Engineer: The target is a Tox-REase-5 domain-containing protein from Sphingomonas: MPPWKQYNDTAPGAQPGYALALTLTLPDGSQQEVRFDGIEGDYVIDRKWSIVDSACGREQAFRQSAVLEQQRLFATWEVPSQQQKTRAVHFLKKLGIRNIKVRMVAP

The starting nanobody, numbered sequentially along its chain, is: QVQLQESGGGLVQAGGSLRLSCKASGIILDLYTTTWYRQAPGKERELVALIIGLNSTHTVDSVKGRFTISRDNVQNTVYLEMNNLKPEDTAVYYCNARRGNEGLNYWGQGTQVTVSS

Analyst: Every structure and outcome here comes from computation, not from measurement.

Engineer: Would the S56I variant, in CDR2, be preferred over the starting design?

Analyst: No, the start is predicted to bind better and remains our reference. Neither is placed reliably on the target, so contacts cannot explain the difference.

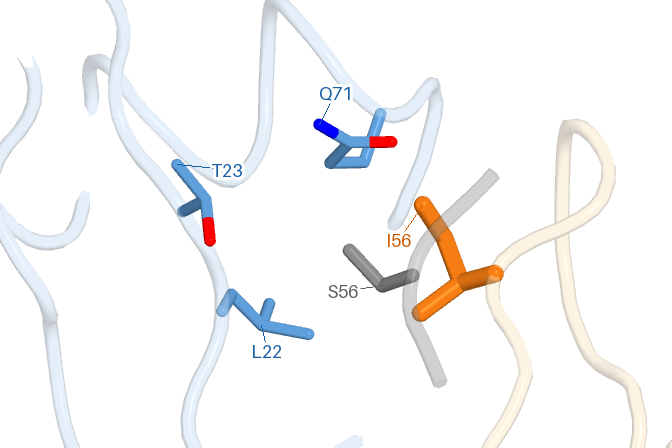
S56I with target L22, T23 and Q71, showing the old side chain in gray, the new in orange and target residues in blue. Only one of the repeated predictions is pictured each time, with dashes for its possible hydrogen bonds; a bond that most other predictions lack is treated as absent in the text.

Engineer: Do L54Y in CDR2 and R99V in CDR3 together weaken or strengthen binding?

Analyst: They weaken predicted binding. There is still no trustworthy arrangement of the complex, and neither swap can be blamed individually.

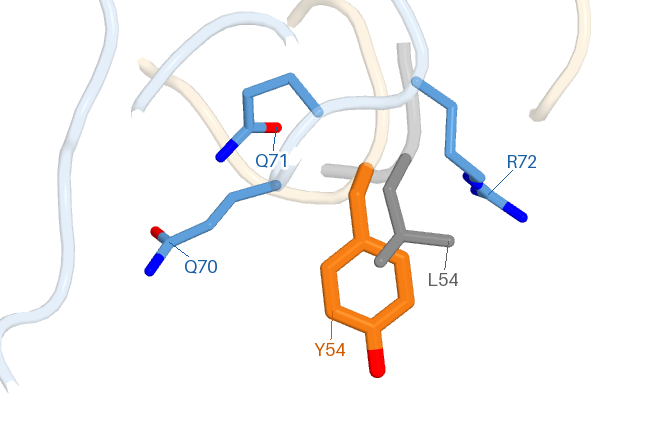
L54Y with target Q70, Q71 and R72.

Engineer: Is H58N, in CDR2, a neutral change?

Analyst: No, it brings a large predicted gain and becomes the reference. The nanobody now has a well-defined position, with its N58 resting against target Y18 and L20 and hydrogen bonding to the backbone of target A21. The small amide probably fits beside that backbone better than histidine's ring.

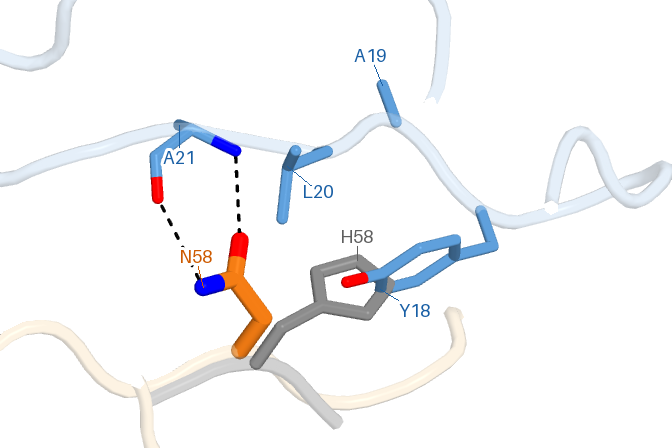
H58N with target Y18, A19, L20 and A21.

Engineer: Would E102F, in CDR3, be preferred over this new reference?

Analyst: No, the reference is expected to bind better. Neither glutamate nor phenylalanine keeps steady contact with the target, so the ring gains no partner. Elsewhere, binder framework residue D61 loses its packing and backbone hydrogen bond with target G17.

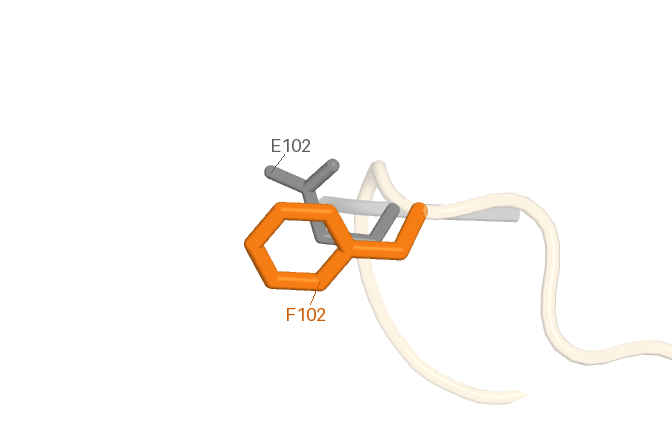
E102F, with no target residue close enough to be drawn.

Engineer: Does R99K weaken or strengthen binding?

Analyst: Neither; predicted binding holds steady. Both side chains are positive and only graze target D42, so little seems to change. The reference keeps R99.

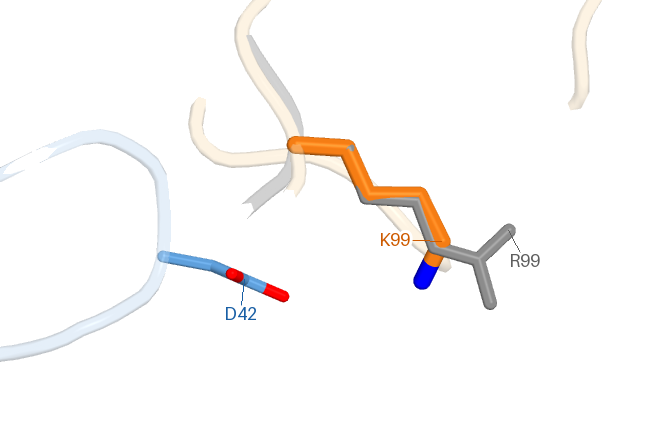
R99K with target D42.

Engineer: Is pairing I52Y in CDR2 with N101V in CDR3 neutral?

Analyst: No, it is predicted to be very detrimental. In the reference, binder I52 nestles against target I39, D42 and L73, and binder N101 lies against target Y43. The variant has no dependable placement. Tyrosine may be too bulky for the isoleucine's partly hydrophobic site, but this pair alone cannot establish that.

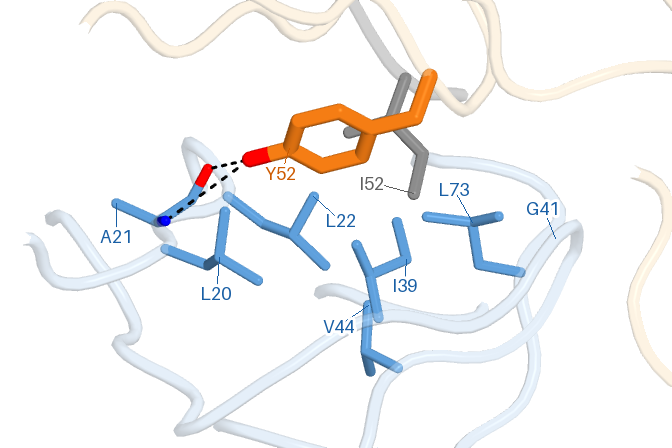
I52Y with target residues including L20, I39, V44 and L73.

Engineer: Would N58W engage the target better than the reference?

Analyst: No, modelled binding is weaker. Tryptophan keeps contact with target Y18 and L20 and reaches Q15, but gives up the hydrogen bond to A21. Although binder L50 gains target I39, binder L47 leaves target Y18, and binder S56 loses target L22 and T23. The large ring seems to unsettle its neighbours.

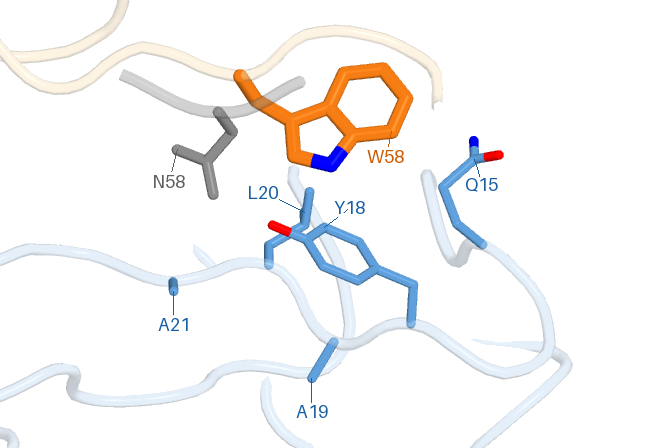
N58W with target residues including Q15, Y18, L20 and A21.

Engineer: Does N58Q weaken or strengthen binding?

Analyst: It weakens it in the prediction. Glutamine retains asparagine's contacts, including the hydrogen bond, and adds packing against target A21, yet binder D61 lets go of target G17. The amide alone is apparently not enough; asparagine's shorter reach may matter too.

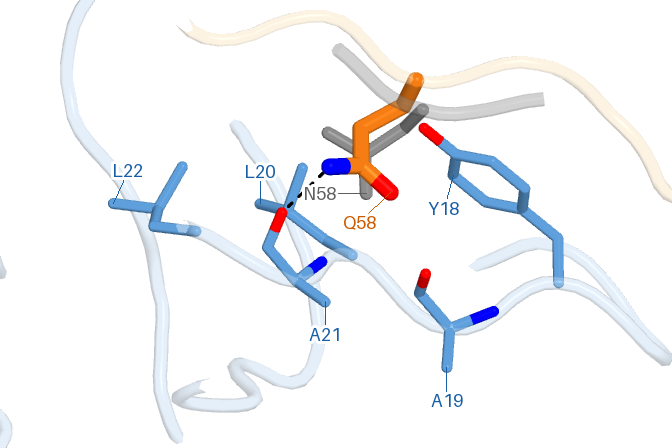
N58Q with target Y18 through L22.

Engineer: Are T59P in CDR2 and G100V in CDR3 neutral together?

Analyst: No, computed binding falls sharply. Binder T59 only skims target Y18, and proline makes no lasting contact. Binder G100 hydrogen bonds through its backbone to target D42, whereas valine leans on target G41 instead. Binder N58 gains packing with target A21, but binder T33 loses its hydrogen bond to target G41, and binder I52 leaves target D42. Both swaps restrict the backbone, so either could distort the fit.

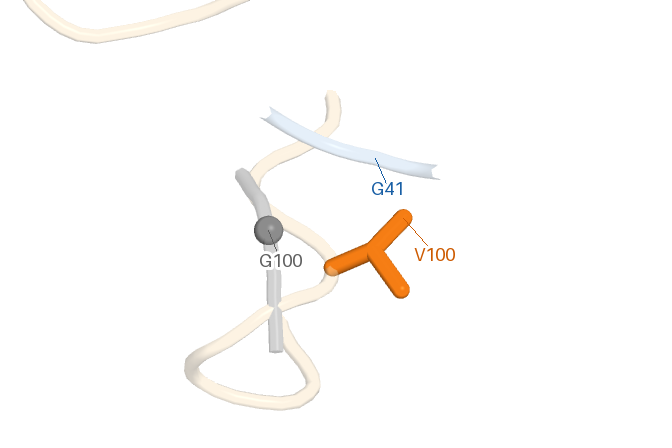
G100V with target G41, the old binder laid onto the new pose.

Engineer: Would a variant with G53Q and N55T, both in CDR2, be preferred?

Analyst: No, the reference is predicted to bind far better. There, binder G53 brushes target Q71 and L73, while binder N55 hydrogen bonds to Q71 through both backbone and side chain. The variant finds no convincing position. Crowding at 53 or lost bonding at 55 could be responsible.

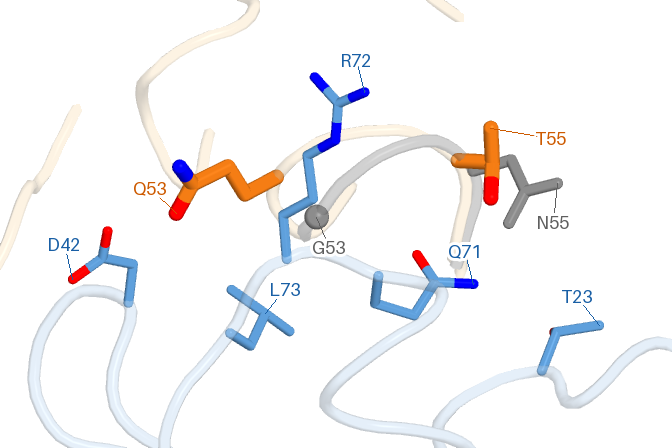
G53Q and N55T laid onto the earlier design's pose, with target residues including Q71, R72 and L73.

Engineer: Does N101V by itself weaken or strengthen binding?

Analyst: Neither; modelled binding is about the same, and the reference stays. Valine keeps contact with target Y43 and adds E40. That tolerance points to I52Y as the likely problem in the earlier pair.

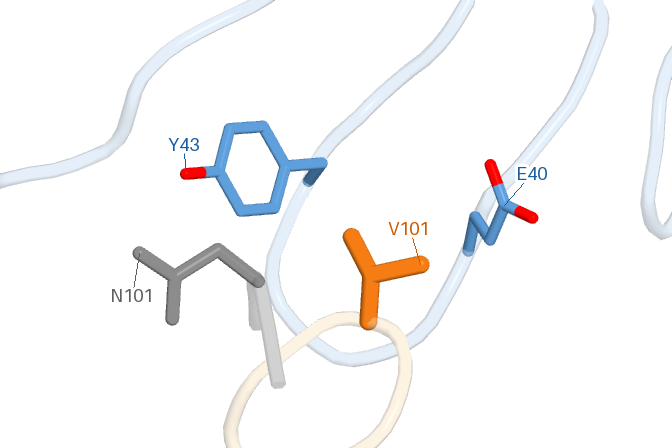
N101V with target E40 and Y43.

Engineer: Is G53F with S56G a neutral change?

Analyst: No, the predicted loss is large, and the binding position becomes uncertain. In the reference, binder S56 sits against target L22 and hydrogen bonds to target Q71 and the T23 backbone. Glycine removes its hydroxyl, while phenylalanine adds bulk where binder G53 lightly meets target Q71 and L73. Either swap could do the damage.

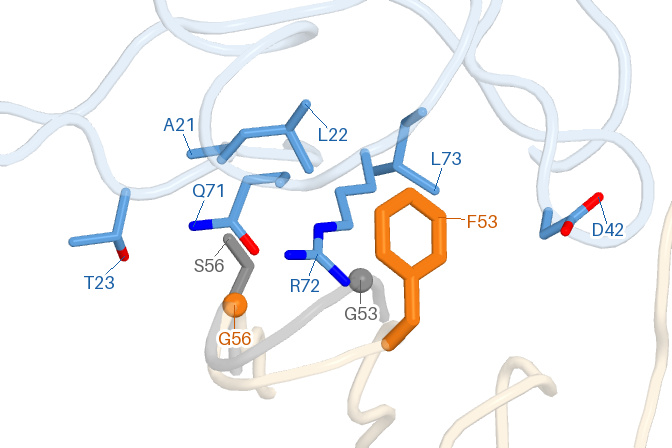
G53F and S56G laid onto the earlier design's pose, with target residues including L22, T23, Q71 and L73.

Engineer: Would I52F with T59I be preferred over the reference?

Analyst: No, expected binding is far weaker. The variant cannot be placed with confidence, so its contacts are unknown. Again an aromatic ring replaces the isoleucine lying against target I39, D42 and L73, which suggests limited room, although T59I may contribute.

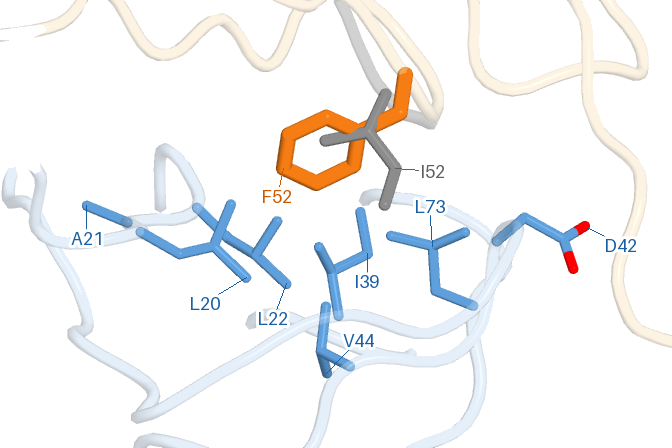
I52F laid onto the earlier design's pose, with target residues including I39, D42 and L73.

Engineer: Does G100A weaken or strengthen binding?

Analyst: It weakens computed binding. The backbone hydrogen bond to target D42 survives, binder T33 gains packing with target G41, and binder R98 gains a salt bridge to target E40. However, binder I52 loses target I39 and D42, and binder N58 loses target L20. Even a methyl group here may shift the nanobody at CDR2's expense.

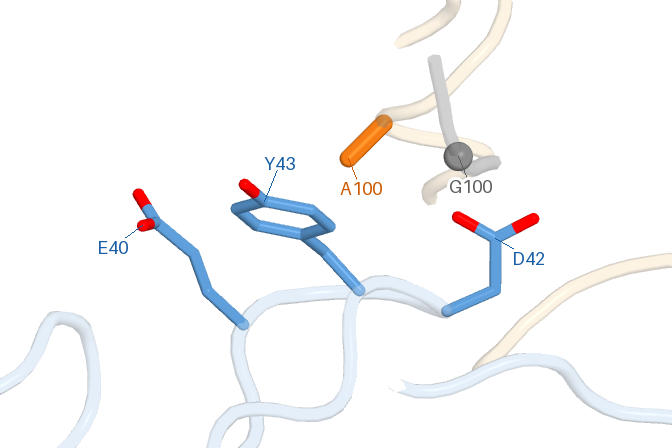
G100A with target E40, D42 and Y43.

Engineer: Is N101Y neutral as far as binding goes?

Analyst: No, it is predicted to be beneficial, and it joins H58N in the reference. Asparagine meets only target Y43, while tyrosine spreads across target E40, Y43 and R103 and hydrogen bonds to E78. Binder E102 also gains contact with target E40. The ring probably covers a surface that asparagine and valine are too small to span.

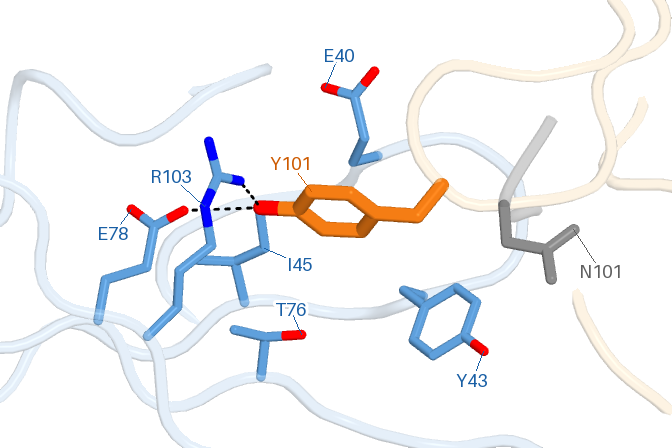
N101Y with target residues including E40, Y43, E78 and R103.

Engineer: Would Y101F be preferred over that reference?

Analyst: No; neither is predicted to bind better, so tyrosine stays. Phenylalanine loses the hydrogen bond to target E78 but still lies across E40, Y43 and R103. This suggests that the ring supplies the benefit and the hydroxyl is dispensable.

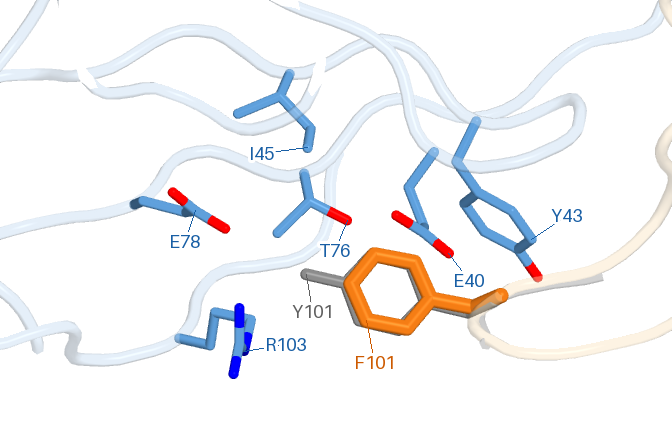
Y101F with target residues including E40, Y43, E78 and R103.

Engineer: Does L31R in CDR1, combined with Y101F, weaken or strengthen binding?

Analyst: It strengthens predicted binding, and both swaps enter the reference. Phenylalanine again keeps the ring contacts without the hydrogen bond. Since Y101F alone is neutral, L31R probably provides the gain. The contacts don't explain it, as leucine and arginine both just graze target D42, though attraction to that acidic residue is plausible.

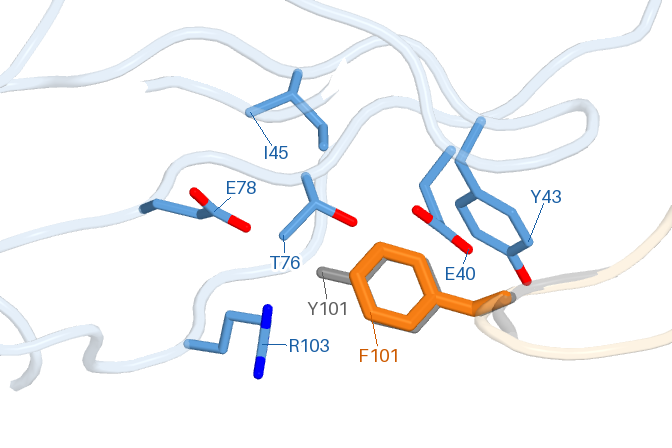
Y101F with target E40, Y43, I45, T76, E78 and R103.

Engineer: Is E102N a neutral change?

Analyst: Yes, it is neutral in the prediction, and the reference keeps E102. Both residues hydrogen bond to target E40 through their backbone, which may be why this swap matters so little.

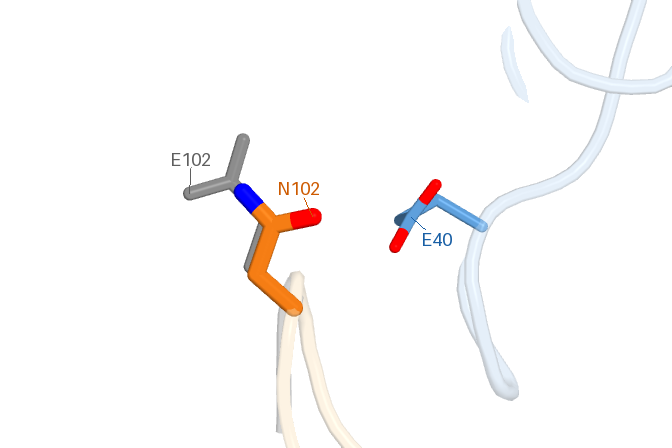
E102N with target E40.

Engineer: Which design is best overall?

Analyst: The one carrying L31R, H58N and N101F, which is predicted to bind far better than the start: QVQLQESGGGLVQAGGSLRLSCKASGIILDRYTTTWYRQAPGKERELVALIIGLNSTNTVDSVKGRFTISRDNVQNTVYLEMNNLKPEDTAVYYCNARRGFEGLNYWGQGTQVTVSS

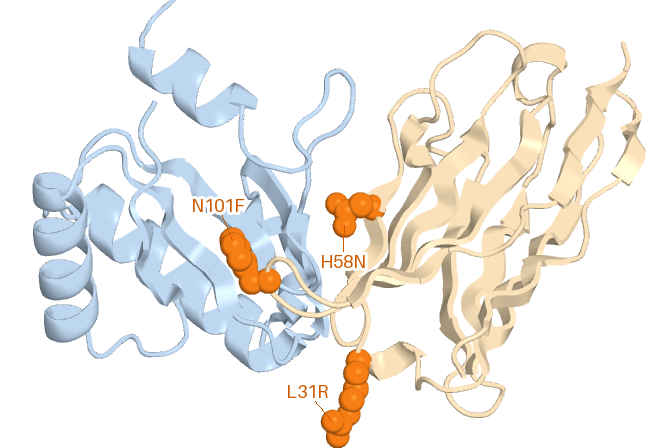
The final complex, with the target pale blue, the binder pale orange and the side chains that differ from the start as orange spheres.

Engineer: What does this target want from a binder?

Analyst: The predictions favor a closely fitting CDR2. Asparagine at binder position 58, against target Y18, L20 and the A21 backbone, does better than histidine, glutamine or tryptophan. Binder I52 supplies an aliphatic side chain for target I39 and L73, while binder L54, N55 and S56 hydrogen bond to target Q71, with small polar side chains contributing at 55 and 56. Binder framework residues L47, V60 and D61 add support at target G17 and Y18.

In CDR3, they favor glycine at 100 and an aromatic ring at 101, spanning target E40, Y43 and R103. Arginine at binder position 31 appears helpful. The binder tolerates lysine at 99 and asparagine at 102, but phenylalanine at 102 is disfavored.

They also argue against aromatics at binder position 52, larger residues at 53 and replacing N55 or S56, though most of that evidence comes from paired swaps. Be wary of any swap that gains a new contact while loosening CDR2 or the framework.